User: The target is profilin from rosids: MSWQTYVDDHLMCDIDGHHLTSAAIVGHDGSVWAQSSNFPQFKPEEIAAIMKDFEEPGSLAPTGLHLGGTKYMVIQGEPGAVIRGKKGSGGVTVKKTGQALIFGIYDEPLTPGQCNMIVERLGDYLIDQGL

The starting nanobody is: EVQLVESGGRLVRTGGSLRLSCAASGDLRGIMPIGWFRQAPGKEREVVAEINDFDGKTWHADFVKGRFTISRDNAKNTVYLQMNSLKPEDTAVYYCAAEQLKAGGTSEIHWGQGTQVTVSS

Modelled complex:
Amino acid sequence: MSWQTYVDDHLMCDIDGHHLTSAAIVGHDGSVWAQSSNFPQFKPEEIAAIMKDFEEPGSLAPTGLHLGGTKYMVIQGEPGAVIRGKKGSGGVTVKKTGQALIFGIYDEPLTPGQCNMIVERLGDYLIDQGL
Amino acid sequence: EVQLVESGGRLVRTGGSLRLSCAASGDLRGIMPIGWFRQAPGKEREVVAEINDFDGKTWHADFVKGRFTISRDNAKNTVYLQMNSLKPEDTAVYYCAAEQLKAGGTSEIHWGQGTQVTVSS
Repeated sequence: MSWQTYVDDHLMCDIDGHHLTSAAIVGHDGSVWAQSSNFPQFKPEEIAAIMKDFEEPGSLAPTGLHLGGTKYMVIQGEPGAVIRGKKGSGGVTVKKTGQALIFGIYDEPLTPGQCNMIVERLGDYLIDQGL
Repeated sequence: EVQLVESGGRLVRTGGSLRLSCAASGDLRGIMPIGWFRQAPGKEREVVAEINDFDGKTWHADFVKGRFTISRDNAKNTVYLQMNSLKPEDTAVYYCAAEQLKAGGTSEIHWGQGTQVTVSS
């Protein structure tokens, strides 16, 4: 069992017959620890910008959250801990832990709240584990 | 650092029952899953059952389904394997093992010393 099991079983898990569109666990330096097969190919500067917002909350709001070439409008998150983005009927949740970033991308019928719960509960657990 | 100590293995008759224990100690942060493996003489080690620390979900290999049950006691940092309807084919050294997740996307596997289970005809 591995980091990939967290993505496959605990991020891409079934929620009332639905699941996240894609998910990943990425180191703060942009290195992929594990990802779903359909997670968008992202650029290093996208991760750096996300990390900058965690360090300096609000830095993404004027320009949006870019991931894999997709732009998300930044909505209410938790400064230093969670960044949330919205695009149409879908969105993204990014949870920062001590060592990693947890990404969940969703679209309807999965709700923003369900995505937040899935991503943030794993992130909180990893924080408790010193990760 | 992490130590896993199995206990409870012994000689039992076909159809009997046995409960194995795996006590974990040391720095247990990042440990998941914890599971039971077995190795019969001349065979490769095979997974028997696992329990996930994050959500408590269990998995059992098909060859033990309905007969063996993994469980845990979080207060004692102990994982159990209840073995019912034992068969001679279950004769093996039983090991507990835990995978400890590490930063950088890697992991480390910790093994106990093993406990012998022998099922006689």

Advisor: All structures and outcomes here are computed predictions, and none has been tested experimentally.

User: Numbering each chain sequentially, what does A103V/G104R in the binder's CDR3 do?

Advisor: Predicted affinity is lower, so the starting design remains the current lead. Binder A103 rests against target W33 and Q99, while G104 only grazes W33. The variant cannot be placed reliably on profilin, so its contacts are unknown. The loop may lack room for larger side chains, but either edit could be responsible.

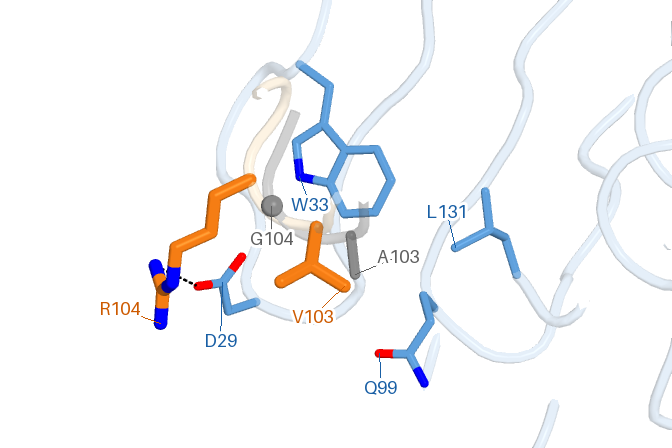
A103V/G104R near target D29, W33, Q99 and L131, with old side chains in gray, new ones in orange and target residues in blue. Each close-up shows one of several predicted models, with close polar atoms joined by dashes; the discussion ignores those that don't recur across predictions.

User: What about P33V in CDR1?

Advisor: It gives higher predicted affinity and becomes the current lead. Both proline and valine lie against target M1. Elsewhere, binder M32 loses contact with target Y125, and binder E99 loses its hydrogen bond to the M1 backbone. These losses do not explain the gain, though removing proline's ring may let the backbone settle more comfortably.

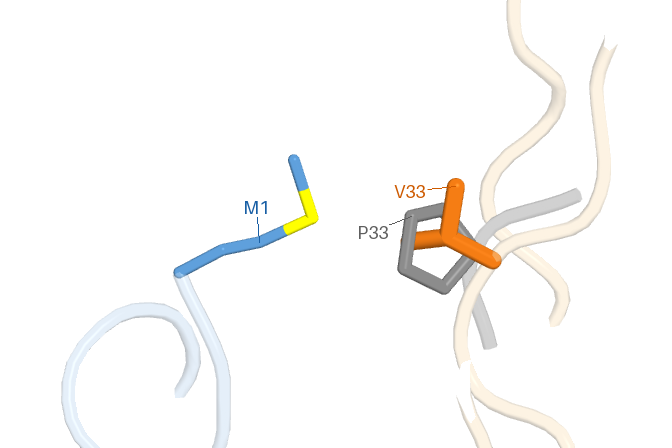
P33V beside target M1.

User: How does S107G in CDR3 compare with that?

Advisor: Predicted affinity is lower, and serine stays. It only brushes target S2, and glycine makes no lasting contact. Binder D53 gains contact with target Y125, but the binder's T106 backbone loses its hydrogen bond to target W3, perhaps because glycine loosens the loop.

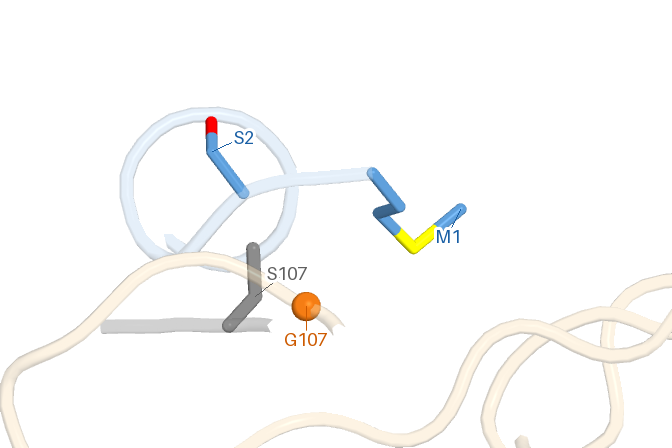
S107G near target M1 and S2.

User: And T106S, next door?

Advisor: Predicted affinity is about the same, so the current lead keeps threonine. Either residue hydrogen-bonds to target W3 through its backbone, which needs no help from threonine's methyl group.

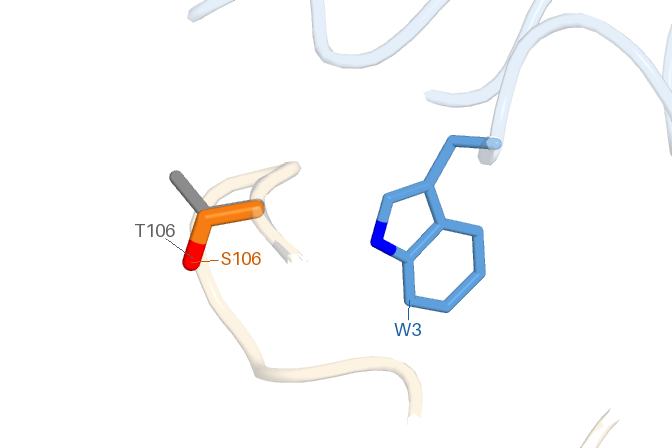
T106S with target W3.

User: What happens with F54Y in CDR2?

Advisor: Predicted affinity is higher, and the edit joins P33V in the current lead. Phenylalanine nestles among target Y6, H10, R121, L122 and Y125. Tyrosine keeps that packing except against R121. Its hydroxyl may suit the polar edge of this aromatic site, although the contacts in this trial do not establish that.

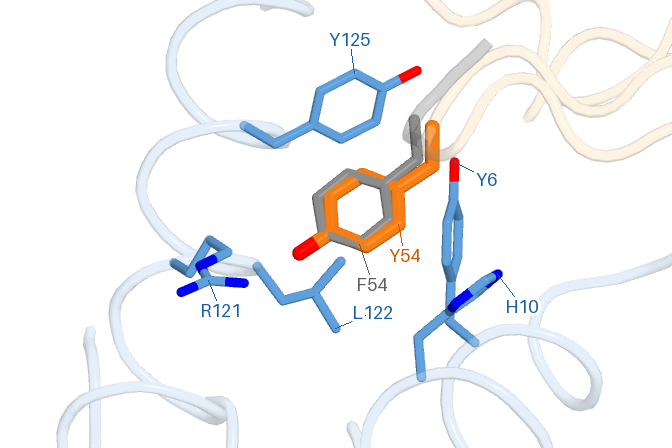
F54Y among target Y6, H10, R121, L122 and Y125.

User: What does M32A/T106I do, across CDR1 and CDR3?

Advisor: The pair has higher predicted affinity, and both edits are carried forward. In the current lead, binder M32 touches target M1 and Y6, whereas alanine scarcely reaches Y6. Binder I106 preserves the backbone hydrogen bond to target W3. Shedding a flexible methionine might ease the fit, or isoleucine might support its loop, but the trial cannot separate them.

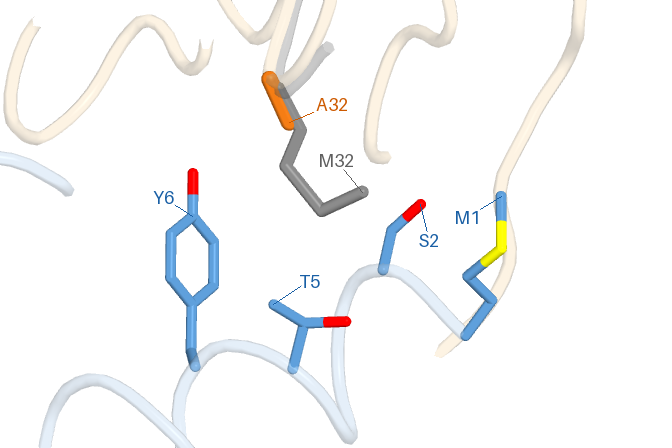
M32A near target M1, S2, T5 and Y6.

User: How does K102L in CDR3 fare?

Advisor: It leaves predicted affinity essentially unchanged and is not kept. Leucine makes the same backbone hydrogen bond to target W3 as lysine, suggesting that the charge is dispensable. Binder Y54 loses contact with target Y6 at no evident cost.

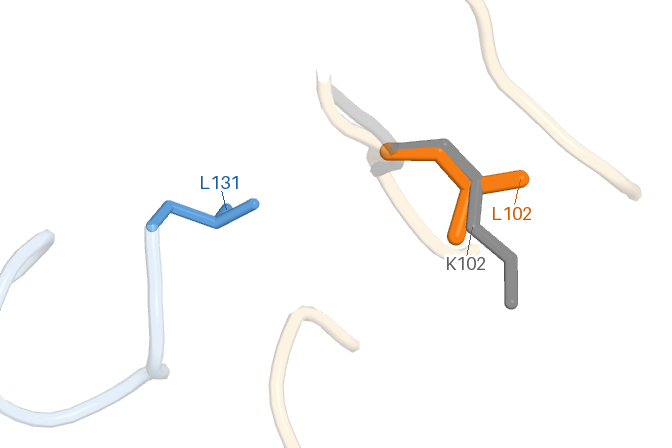
K102L with target L131.

User: And I106L?

Advisor: There is little change in predicted affinity, so isoleucine stays. Both isomers bond to target W3 through the backbone. Target H10 gains contact with binder D55 and loses its hydrogen bond to binder N52, while binder L101 parts from target S2. These shifts appear minor or offset one another.

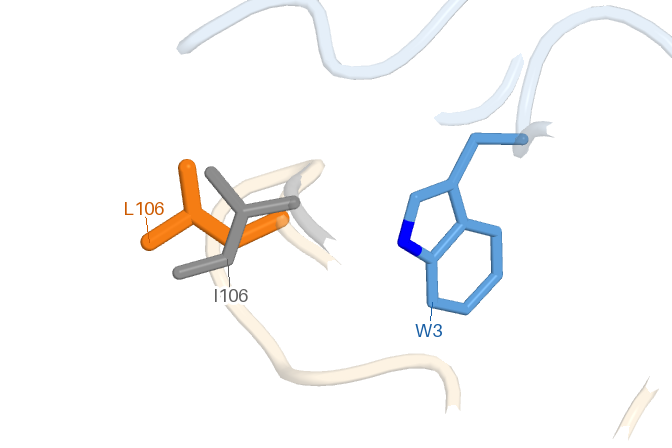
I106L beside target W3.

User: What comes of L101W/K102I in CDR3?

Advisor: Predicted affinity is far lower, and neither edit is kept. Binder L101 sits against target S2, W3 and Y6; tryptophan retains these and reaches target L131. However, binder I102 lacks lysine's backbone hydrogen bond to W3 and merely skims target Q99.

In the current lead, binder Y54 also hydrogen-bonds to target R121 and the L122 backbone. Those bonds disappear, as does the one from binder N52 to target H10, though binder D55 gains contact with H10. The bulky indole may displace the binder, but branched isoleucine could also distort the loop.

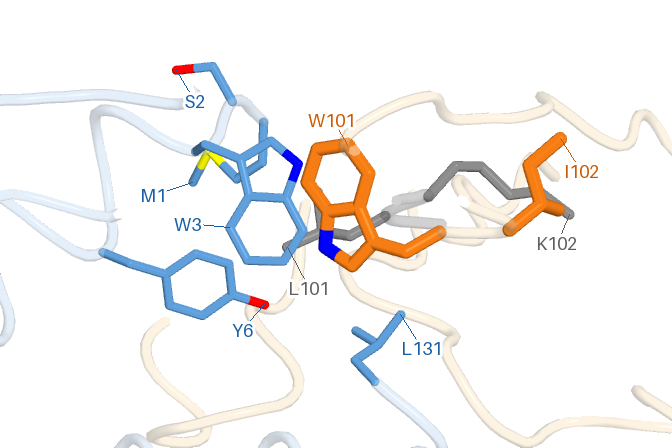
L101W/K102I near target M1, S2, W3, Y6 and L131.

User: What about Y54H?

Advisor: Histidine gives much lower predicted affinity, so tyrosine remains. The smaller ring still contacts target Y6, H10 and Y125 and adds a hydrogen bond to H10, but loses both the packing against target L122 and the bonds to R121 and the L122 backbone. Binder A32 gains contact with target Y6, while binder R29 leaves target Q129. Tyrosine's longer reach probably matters here.

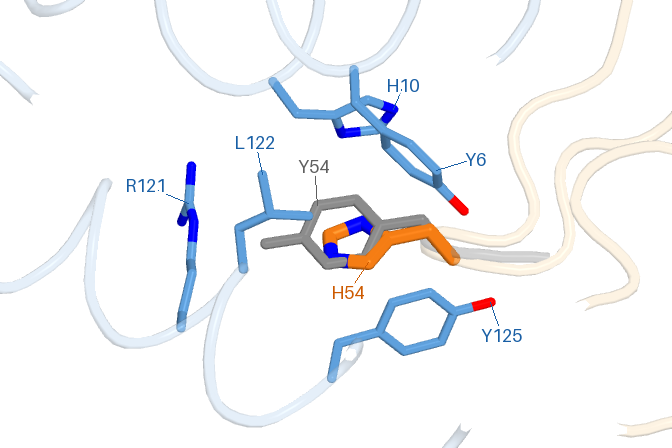
Y54H among target Y6, H10, R121, L122 and Y125.

User: How does G30A in CDR1 do?

Advisor: Predicted affinity holds roughly steady, and the current lead stands. Alanine keeps glycine's backbone hydrogen bond to target Q129 and adds contact with target L131, while binder N52 loses its bond to target H10. A methyl group seems to fit without net benefit.

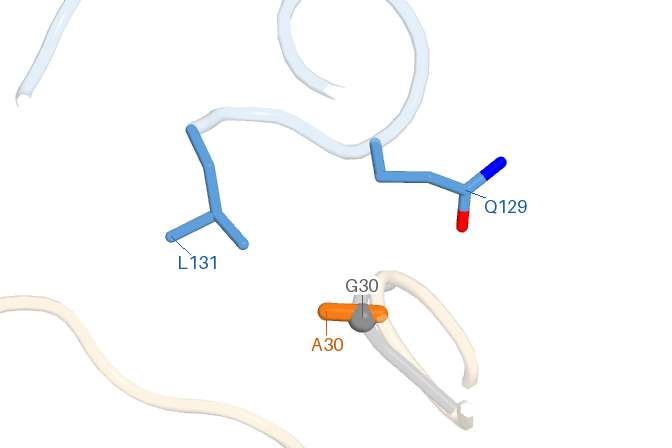
G30A beside target Q129 and L131.

User: And its neighbour, I31H?

Advisor: Predicted affinity is far lower, so the edit is dropped. Both residues make only glancing contact with target Y125 and Q129. Binder A32 and D53 even gain contact with target Y6 and Y125, respectively, so the interface does not explain the result. Isoleucine may provide hydrophobic support within CDR1 that polar histidine cannot.

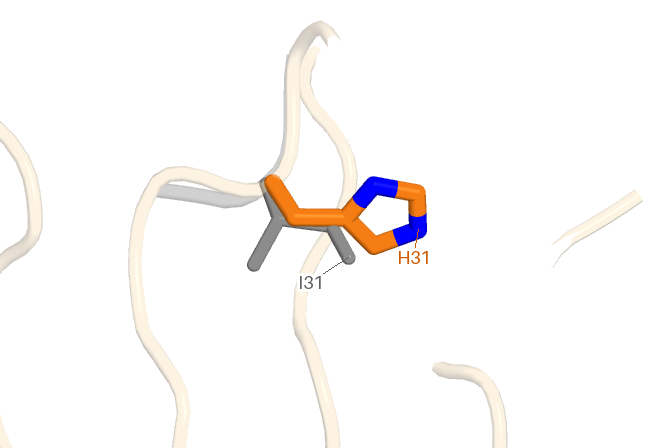
I31H, with no target residue near enough to be drawn.

User: What does K102F do?

Advisor: This variant roughly matches the current lead in predicted affinity, and lysine is retained. As with leucine, the backbone hydrogen bond to target W3 survives, and the aromatic ring adds no steady contact.

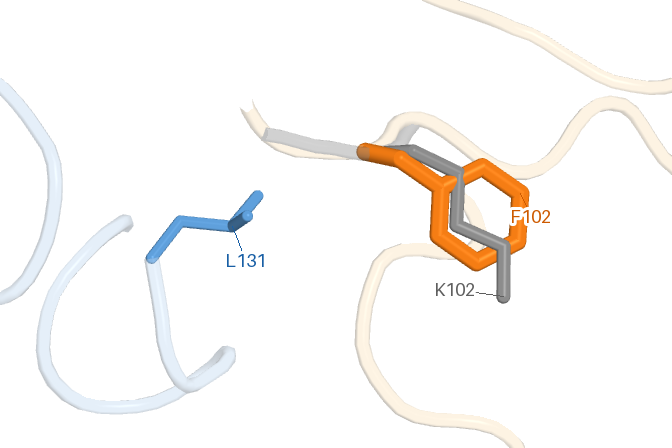
K102F with target L131.

User: What happens with N52Q in CDR2?

Advisor: Predicted affinity hardly moves, so asparagine stays. The longer amide still hydrogen-bonds to target H10, making this a chemically conservative swap. Target Y6 gains contact with binder A32 and loses it with binder Y54.

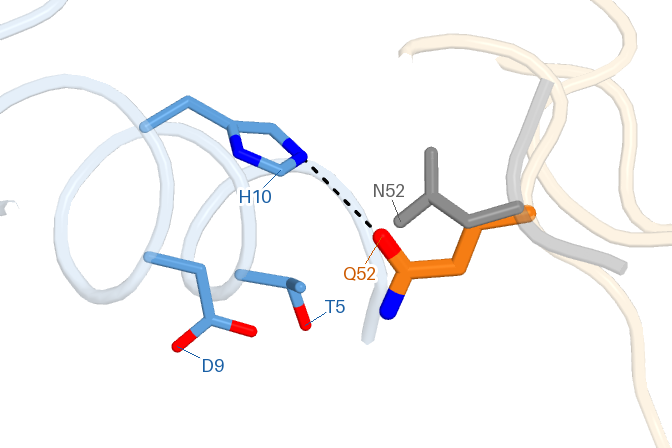
N52Q near target T5, D9 and H10.

User: How about G105L in CDR3?

Advisor: The result is much lower predicted affinity, and glycine is kept. Glycine lightly touches target W3 and W33, whereas leucine presses against W33. Target W3 now bonds to the backbone of binder G104 instead of I106, and target H10 trades its hydrogen bond with binder N52 for contact with binder D55. The loop appears to rearrange, suggesting that it needs glycine's small size or backbone freedom.

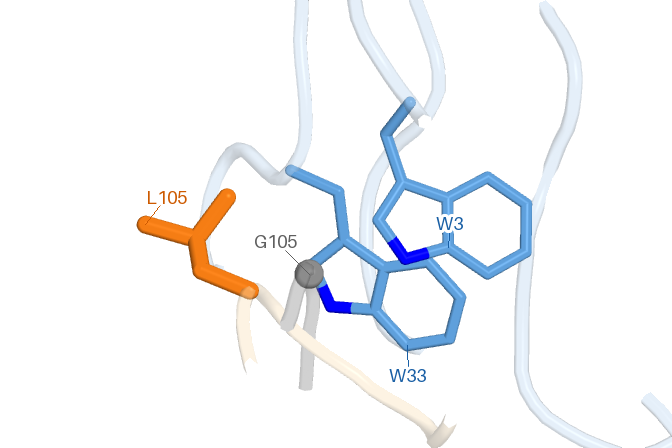
G105L beside target W3 and W33.

User: And G30S in CDR1?

Advisor: Predicted affinity is similar, and the edit is not adopted. Like alanine, serine keeps the backbone hydrogen bond to target Q129 and reaches target L131. Its hydroxyl brings no apparent advantage.

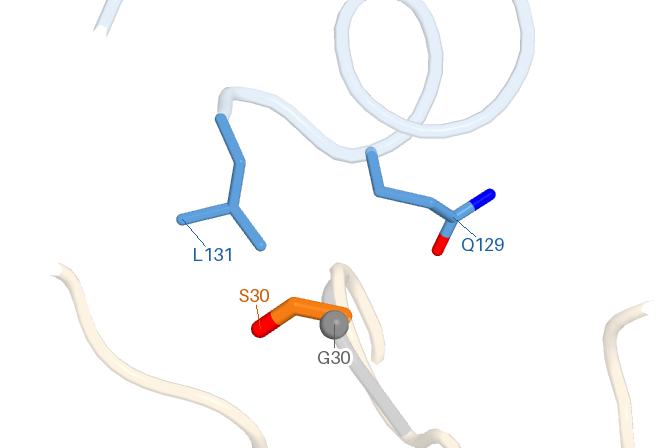
G30S with target Q129 and L131.

User: What is the effect of D53G in CDR2?

Advisor: It makes little difference to predicted affinity, so aspartate remains. Aspartate's hydrogen bond to target Y125 gives way to one from glycine's backbone, which may compensate. Target Y6 again exchanges contact with binder Y54 for binder A32.

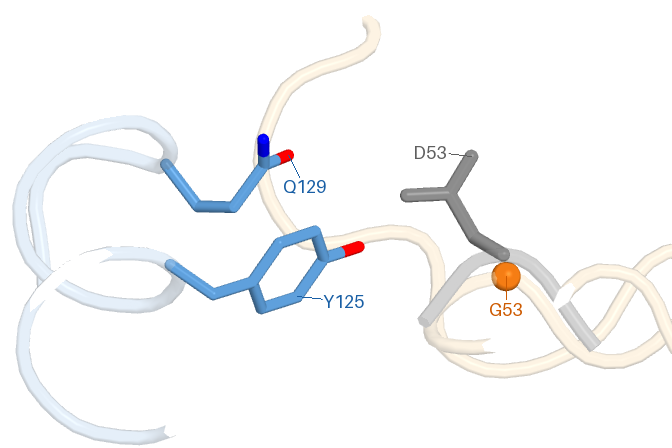
D53G near target Y125 and Q129.

User: How does I106F in CDR3 compare?

Advisor: Predicted affinity is about level, leaving the current lead in place. Phenylalanine preserves the backbone hydrogen bond to target W3, as does every residue tried at this position.

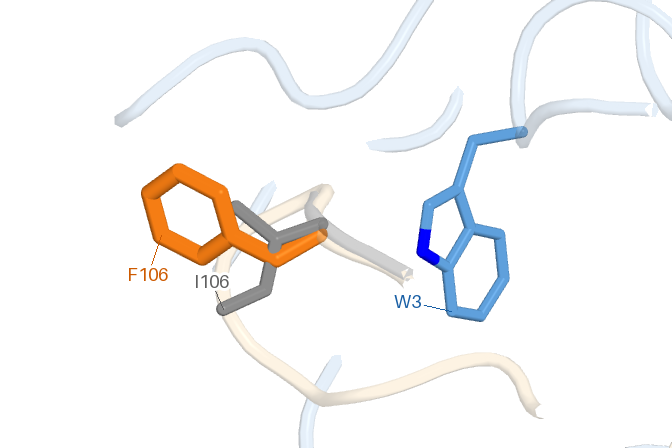
I106F beside target W3.

User: Which design is best overall?

Advisor: M32A/P33V/F54Y/T106I, whose predicted affinity is far higher than the start's and whose interface is modelled with confidence. Its sequence is: EVQLVESGGRLVRTGGSLRLSCAASGDLRGIAVIGWFRQAPGKEREVVAEINDYDGKTWHADFVKGRFTISRDNAKNTVYLQMNSLKPEDTAVYYCAAEQLKAGGISEIHWGQGTQVTVSS

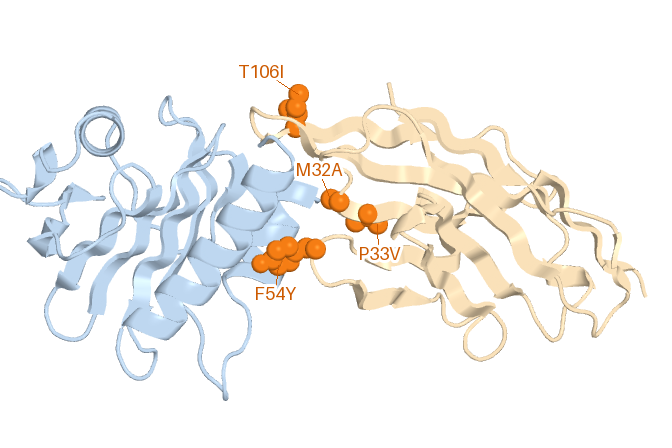
The final complex, with profilin in pale blue, the binder in pale orange and side chains that differ from the start as orange spheres.

User: What does this target want from a binder?

Advisor: The predictions favor tyrosine at binder position 54, where it fits among target Y6, H10, L122 and Y125, all on helices, and hydrogen-bonds to R121 and the L122 backbone. They prefer valine to proline at binder position 33, and favor A32 with I106 as a pair. In CDR3, the best design keeps hydrophobic L101 against target S2, W3 and Y6, and small A103 against target W33 and Q99.

Backbone hydrogen bonds leave more choice of side chain. Binder positions 102 and 106 hold target W3 with polar, aliphatic or aromatic residues, and position 30 holds target Q129 with any of the small residues tried. Binder position 52 accepts either amide opposite target H10, and position 53 reaches target Y125 as aspartate or glycine.

The predictions argue against histidine at binder positions 31 and 54, leucine at 105, glycine at 107, and the pairs A103V/G104R and L101W/K102I. They favor keeping binder I31, G105 and S107, which hardly touch profilin but may shape the loops that do.